The target is a nuclear transport factor 2 family protein from Bacteroidota: MTTQEIANRLFELCKQGQSETAHNELYAAEAISTEKNMQGGLETATGMDAIREKNKKFQSMVEEVHGGYTNAPTVFGPYIFMEMGMDATMKGMGRMNMVEMCQYETKDGKIISERFFY

The starting binder is a nanobody, numbered sequentially along its chain: QVQLVESGGGMVQPGGSLRLSCAASGFTDDNGIYSWVRRAPGKGPEWVSYILFMGYMTIYADSVKGRFTISRDNAKNTLYLQMNSLKPEDTALYYCARYQGSRSTSKDYWGQGTQVTVSS

Predicted starting complex, target first:
Amino acid sequence: MTTQEIANRLFELCKQGQSETAHNELYAAEAISTEKNMQGGLETATGMDAIREKNKKFQSMVEEVHGGYTNAPTVFGPYIFMEMGMDATMKGMGRMNMVEMCQYETKDGKIISERFFY
Amino acid sequence: QVQLVESGGGMVQPGGSLRLSCAASGFTDDNGIYSWVRRAPGKGPEWVSYILFMGYMTIYADSVKGRFTISRDNAKNTLYLQMNSLKPEDTALYYCARYQGSRSTSKDYWGQGTQVTVSS
């Protein structure tokens, strides 16, 4: 799959809420996930077991959804960028309006890295 | 003109299944969050399920986890709720709702609802 084909499939699955399908079809087994930690530094999850566990933890924290969106992806070389927003009440943290830029890096027809900026 | 039209409700015995549909039309974008909400007799609204884009996930109320499945057909702009192992307490008017697809957090669109009745 080309980077553009991966981006198109990723967006389709995003709109359907199908993270497991996306991980199985589009991610390399050794993919990494990077985002800032609560202290402003960086936190990296390595491999699909860690990425799936991180997603499970995030899902468990969502108490109520008030709104959200995703924009169509932009492709640049091997990279995919997708803006996402969510307005939700999170357990222990109250109502949060979260906006992030999602970056995905592709190699050999697979996503090898995801990075979230916020 | 923006419209959400629910269908697929009906009467079913306990343990049965139904599939609800919500046809969306008139929206100028396809990037808003969709959900199912229900209202049982004499009760206020209870959210049932969302498709949430951040994290690519489907989210369910505890009362329906493992029994209900939300899905979307992107090409048909149609939202579904597959309801299995139905119980009498699932009896309610089921609404499809679409939240604002921009950075706004206050504007909702609702359908007219479709009735689900679970009884012997």

All structures and mutation effects here come from computational prediction, not measurement.

The first trial is Y99Q+R103W, in CDR3. Binder Tyr99 lies against target His66 and Gly67, while binder Arg103 hydrogen-bonds to target Tyr69 and forms a salt bridge with Glu83. Under this pair, predicted binding is far worse. No reliable complex emerges, so neither mutation can be singled out, and the starting design remains the incumbent.

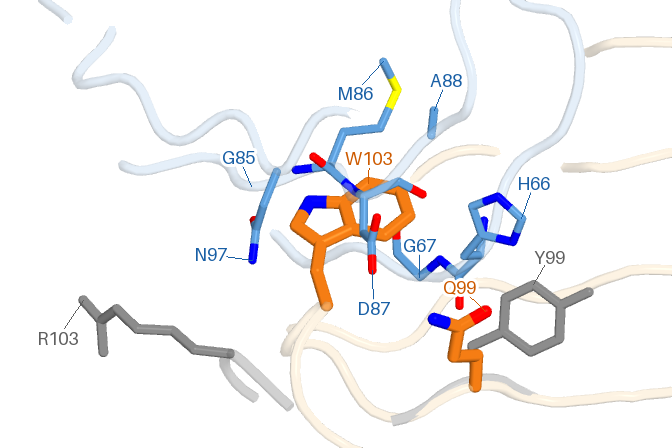
Y99Q+R103W laid onto the earlier pose, with old side chains gray, new ones orange, and target residues including His66, Gly67 and Asp87 blue. Throughout, dashed lines are the polar contacts of just the one model drawn; the discussion ignores those that don't recur across predictions.

Next comes D30Q+M54Y. Binder Asp30 pairs with target Lys15, and binder Met54 sits among target Phe58, Met84, Met86 and Met98. With both mutations, the complex is predicted to be much less stable. The binder cannot be placed with confidence; a rigid ring may fit poorly where methionine can flex, though losing the charge could also matter.

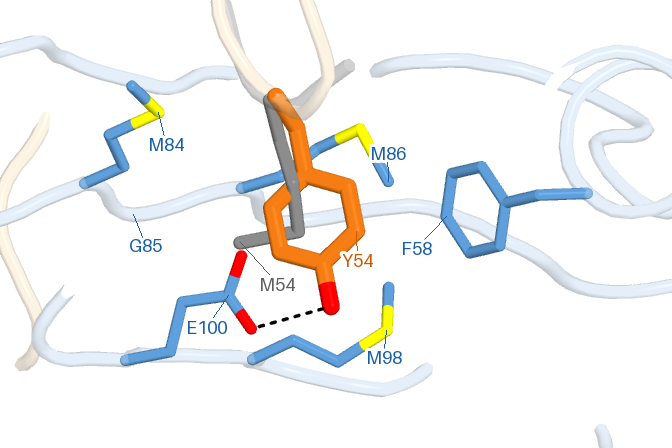
M54Y with target Phe58, Met84, Met86 and Met98.

G55R+G101N replaces two binder glycines: Gly55 in CDR2 grazes target Ser19 and Asn55, and Gly101 in CDR3 grazes target Gly68 and Tyr69. The pair is expected to raise affinity, and the variant becomes the incumbent. The new Arg55 forms salt bridges with target Glu35 and Glu100 and rests against Asn55, Phe58 and Phe116, while binder Asn101 stays peripheral. Charge pairing is the likeliest explanation, although the mutations are not separated.

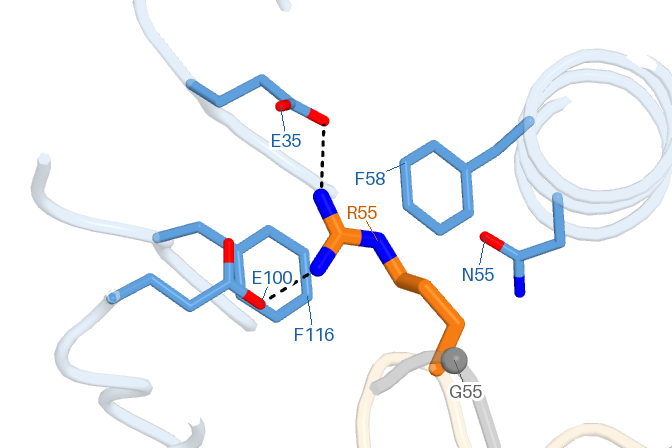
G55R with target Glu35, Phe58, Glu100 and Phe116.

I51N+R55W changes that glutamate-paired arginine along with binder Ile51, which touches target Gln16. Relative to the incumbent, it seems to strongly disfavor the modelled complex. There is no dependable pose, but tryptophan cannot replace the salt bridges, and a polar residue at binder position 51 may unsettle CDR2.

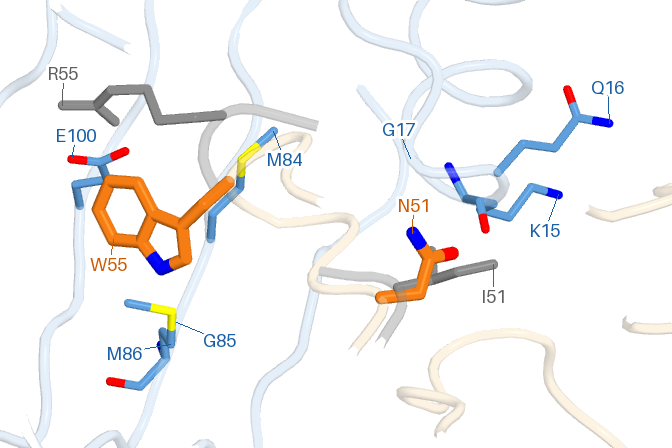
I51N+R55W laid onto the earlier pose, with target Gln16, Met84 and Glu100.

Y56G removes a CDR2 ring that contacts target Leu10, Cys14, Ser19 and Met84 and hydrogen-bonds to Tyr27 and Tyr104. The bottom line is predicted binding about unchanged, so the incumbent stays. The glycine makes main-chain hydrogen bonds with target Gln18 and Ser19, suggesting that a closer backbone fit offsets the missing ring.

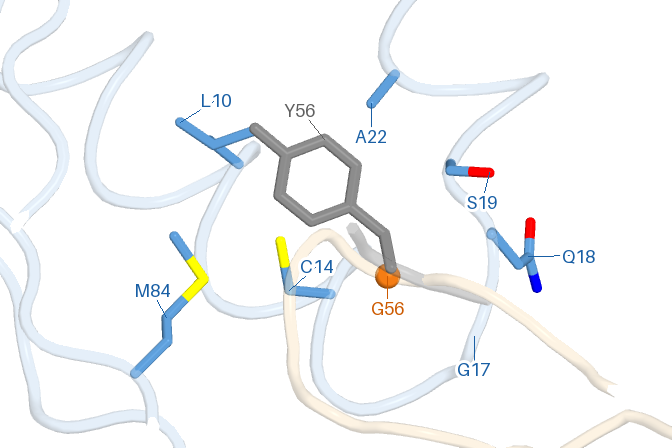
Y56G with target Leu10, Cys14, Gln18 and Ser19.

Y99T+R103V returns to CDR3, where the incumbent's Tyr99 only brushes target His66 and Gly67, and its Arg103 has no consistent partner. Under these mutations, computed binding is worse. Threonine touches just as lightly and valine finds no steady contact, so local contacts explain little. The effect may be indirect, since binder Tyr56 loses hydrogen bonds to target Ser19 and Tyr27.

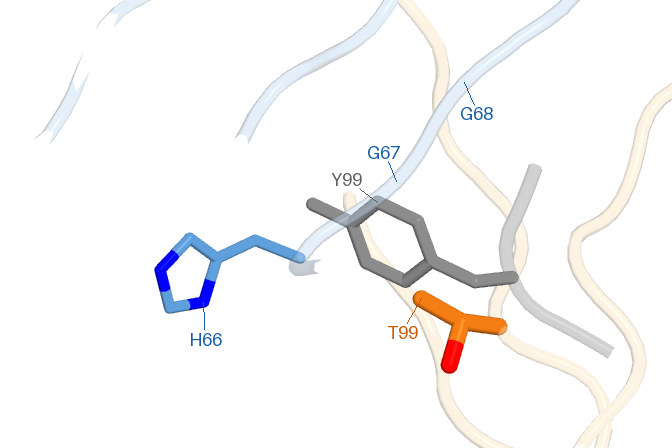
Y99T with target His66, Gly67 and Gly68.

L52R alters a CDR2 leucine lying against target Val65 and Met86. Assuming the binder acquires it, the predicted complex is far less stable. No clear binding mode is found, plausibly because this nonpolar patch cannot accommodate a long, charged side chain.

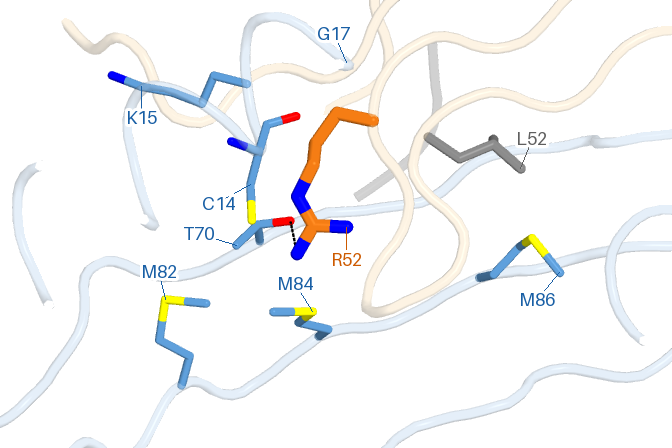
L52R with target Cys14, Thr70, Met84 and Met86.

Y99G strips away the binder ring that skims target His66 and Gly67. It is expected to lower affinity. Glycine holds no lasting contact, so even light coverage of this strand may be useful, or the added flexibility may loosen CDR3.

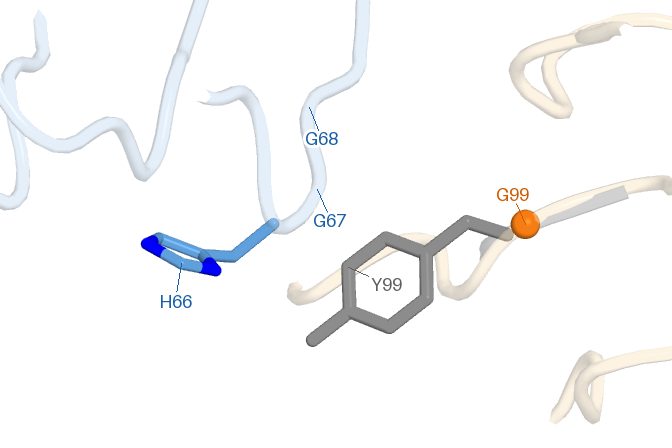
Y99G with target His66, Gly67 and Gly68.

M57Y+T58Y changes neighbors in CDR2. Binder Met57 leans on target Phe58 and Gln59; binder Thr58 touches target Gly17 and hydrogen-bonds through its backbone to Gln59. Against the incumbent, the pair appears to disfavor complex formation sharply in the prediction. The pose is uncertain; the rings may crowd the site, but either could be responsible.

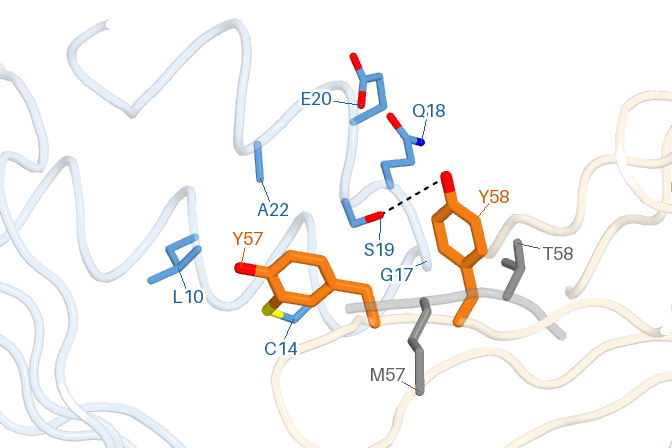
M57Y+T58Y with target Cys14, Gly17, Gln18 and Ser19.

R55F+N101E replaces the binder arginine that bridges target Glu35 and Glu100, and the asparagine at the edge of target Gly68 and Tyr69. The upshot is much poorer predicted binding, without a trustworthy pose. Both trials with an aromatic at binder position 55 fare badly, consistent with a need for its positive charge, though each includes another mutation.

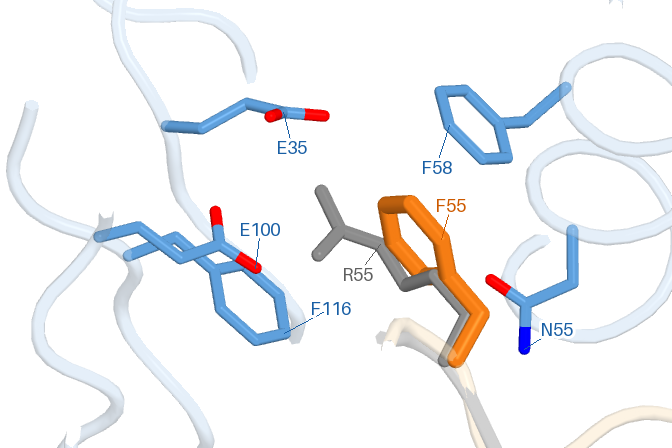
R55F with target Glu35, Phe58, Glu100 and Phe116.

Y56G+Y99L removes the binder ring beside target Leu10, Cys14 and Met84 and exchanges the one skimming His66 and Gly67. Under this combination, predicted binding is far better, and it becomes the incumbent. Binder Gly56 again pairs with the backbone of target Gln18 and Ser19, while binder Leu99 settles against target Val65 and His66. Since Y56G alone is neutral, leucine appears to make the difference, perhaps by fitting this strand more snugly. Whether it needs the glycine is untested.

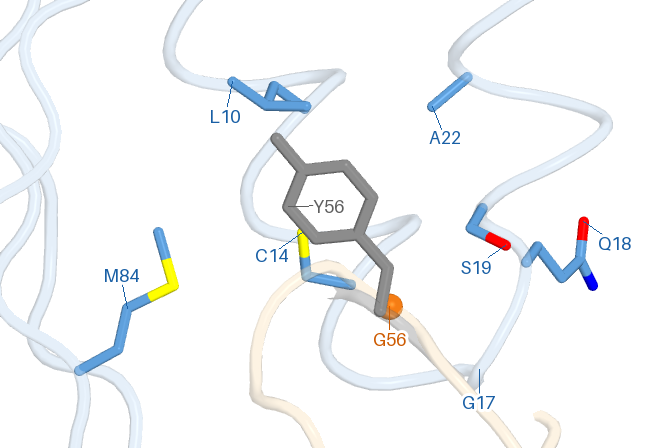
Y56G with target Cys14, Gln18, Ser19 and Met84.

L99G then removes that leucine from target Val65 and His66. If the binder takes this mutation, the modelled complex is much less stable. Glycine makes no persistent contact, and binder Asn31 and Asn74 lose hydrogen bonds to target Thr70 and Glu12, respectively. The leucine probably helps seat the wider interface.

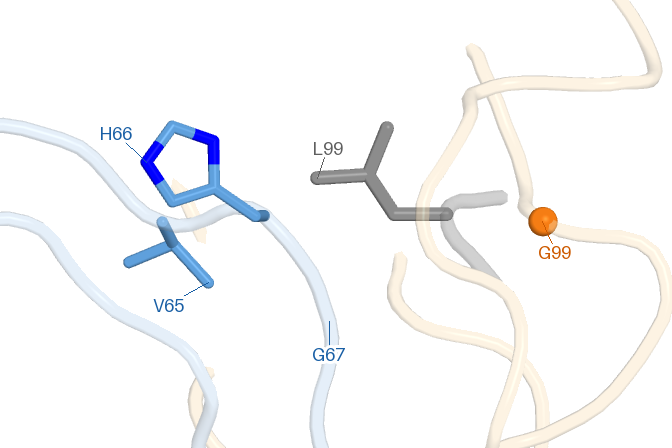
L99G with target Val65, His66 and Gly67.

T58G changes the binder threonine that touches target Gly17 and bonds through its backbone to Gln59. It is expected to lower affinity greatly. The hydrogen bond survives, but the contact with target Gly17 goes. That seems little for so large an effect, so threonine's β-branching may also steady the binder's strand.

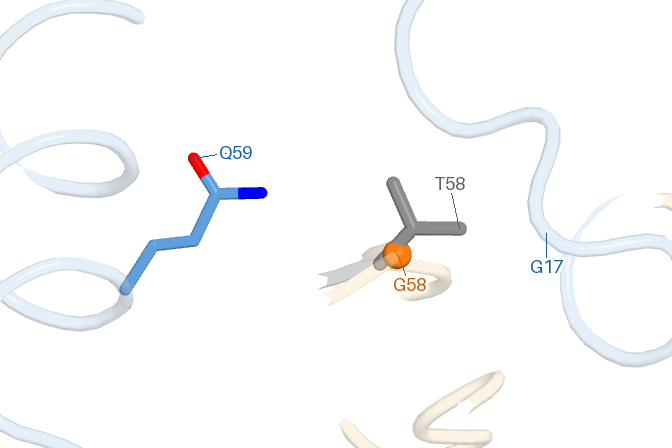
T58G with target Gly17 and Gln59.

F53S replaces a CDR2 phenylalanine that rests on target Lys15 and Thr70, with a backbone hydrogen bond to the latter. Relative to the incumbent, it seems to favor the predicted complex, and it is carried forward. Serine keeps that bond, meets target Gly68 and Tyr69, and adds a hydrogen bond to the backbone of target Gly85. A small hydroxyl-bearing side chain probably suits these strands because it can engage their main chain.

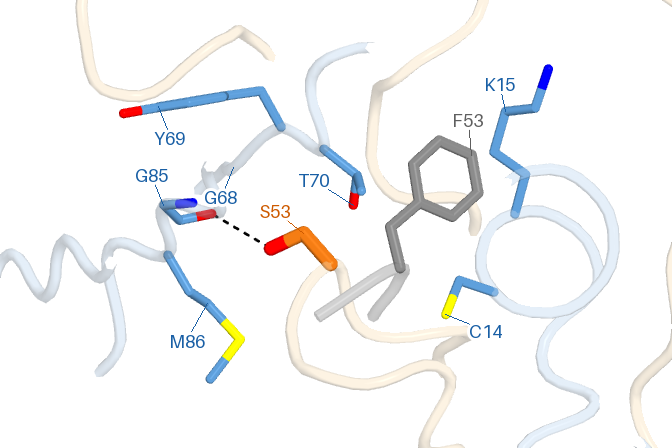
F53S with target Lys15, Gly68, Tyr69, Thr70 and Gly85.

L52V shortens the binder leucine that now contacts only target Met86. On balance, predicted binding is essentially unaffected, and leucine stays. Valine reaches both target Val65 and Met86, suggesting that the patch accepts a smaller nonpolar group.

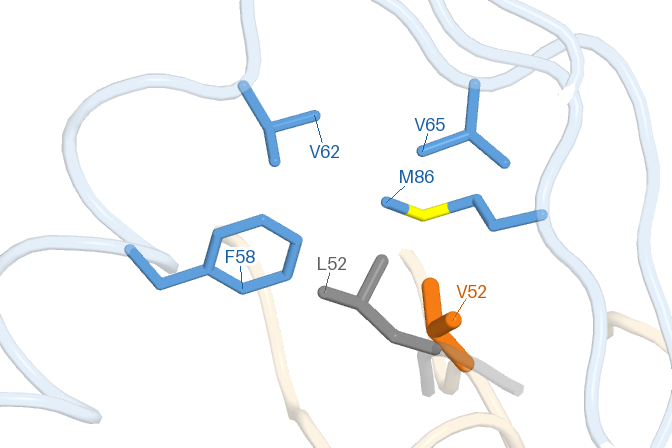
L52V with target Phe58, Val62, Val65 and Met86.

I33V trims a CDR1 isoleucine spanning target Val65, Gly67, Gly68 and Met86. Under I33V, computed binding is about the same, and the incumbent stands. Valine keeps all of these except target Met86, so that contact looks dispensable.

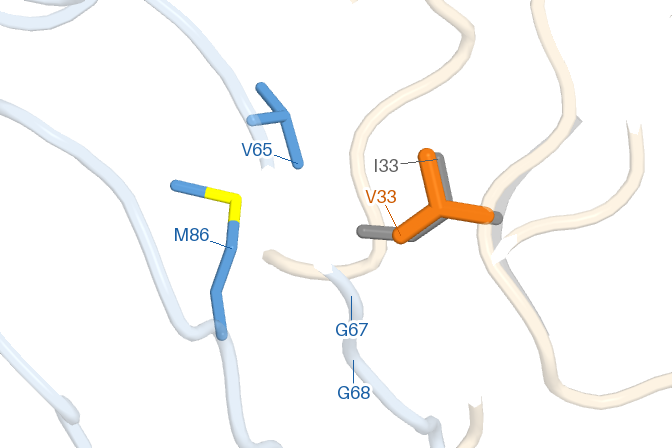
I33V with target Val65, Gly67, Gly68 and Met86.

L52I+G56S changes the binder leucine on target Met86 and the glycine paired with target Gln18 and Ser19. Assuming both are acquired, the complex is predicted to be less stable. Isoleucine contacts target Val65 and Met86; serine touches target Cys14, Gly17 and Ser19 but loses the backbone bond to Gln18. Binder Ser53 also leaves target Gly68 and Tyr69, hinting at a CDR2 shift that either mutation could cause.

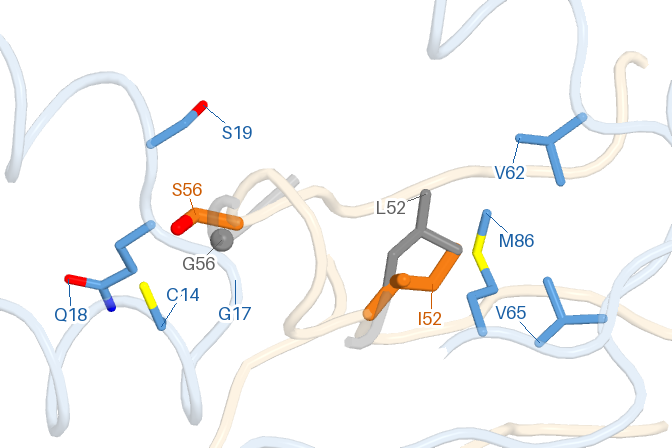
L52I+G56S with target Cys14, Gln18, Ser19, Val65 and Met86.

The best design overall carries F53S+G55R+Y56G+Y99L+G101N and is predicted to bind far better than the start, with a confidently modelled interface: QVQLVESGGGMVQPGGSLRLSCAASGFTDDNGIYSWVRRAPGKGPEWVSYILSMRGMTIYADSVKGRFTISRDNAKNTLYLQMNSLKPEDTALYYCARLQNSRSTSKDYWGQGTQVTVSS

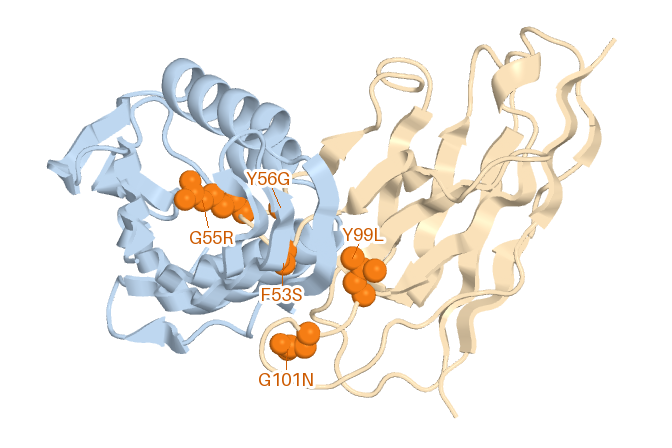
The final complex, with the target pale blue, the binder pale orange, and side chains that differ from the start as orange spheres.

The predictions favor a binder that leads with CDR2. They prefer a small hydrogen-bonding residue at 53 to reach the backbone of target Gly85, and apparently an arginine at 55 for target Glu35 and Glu100. Glycine at 56 suffices for backbone pairing with target Gln18 and Ser19, while threonine at 58 is worth keeping. Modest nonpolar side chains supply the packing: leucine or valine at 52 and isoleucine or valine at 33 near target Val65 and Met86, the retained methionines at 54 and 57, and especially leucine at 99 in CDR3, against target Val65 to Gly67.

They disfavor arginine at binder position 52 and glycine at 58 or 99. Aromatics at 54, 55, 57 or 58 and serine at 56 also look risky, though that evidence comes only from paired mutations.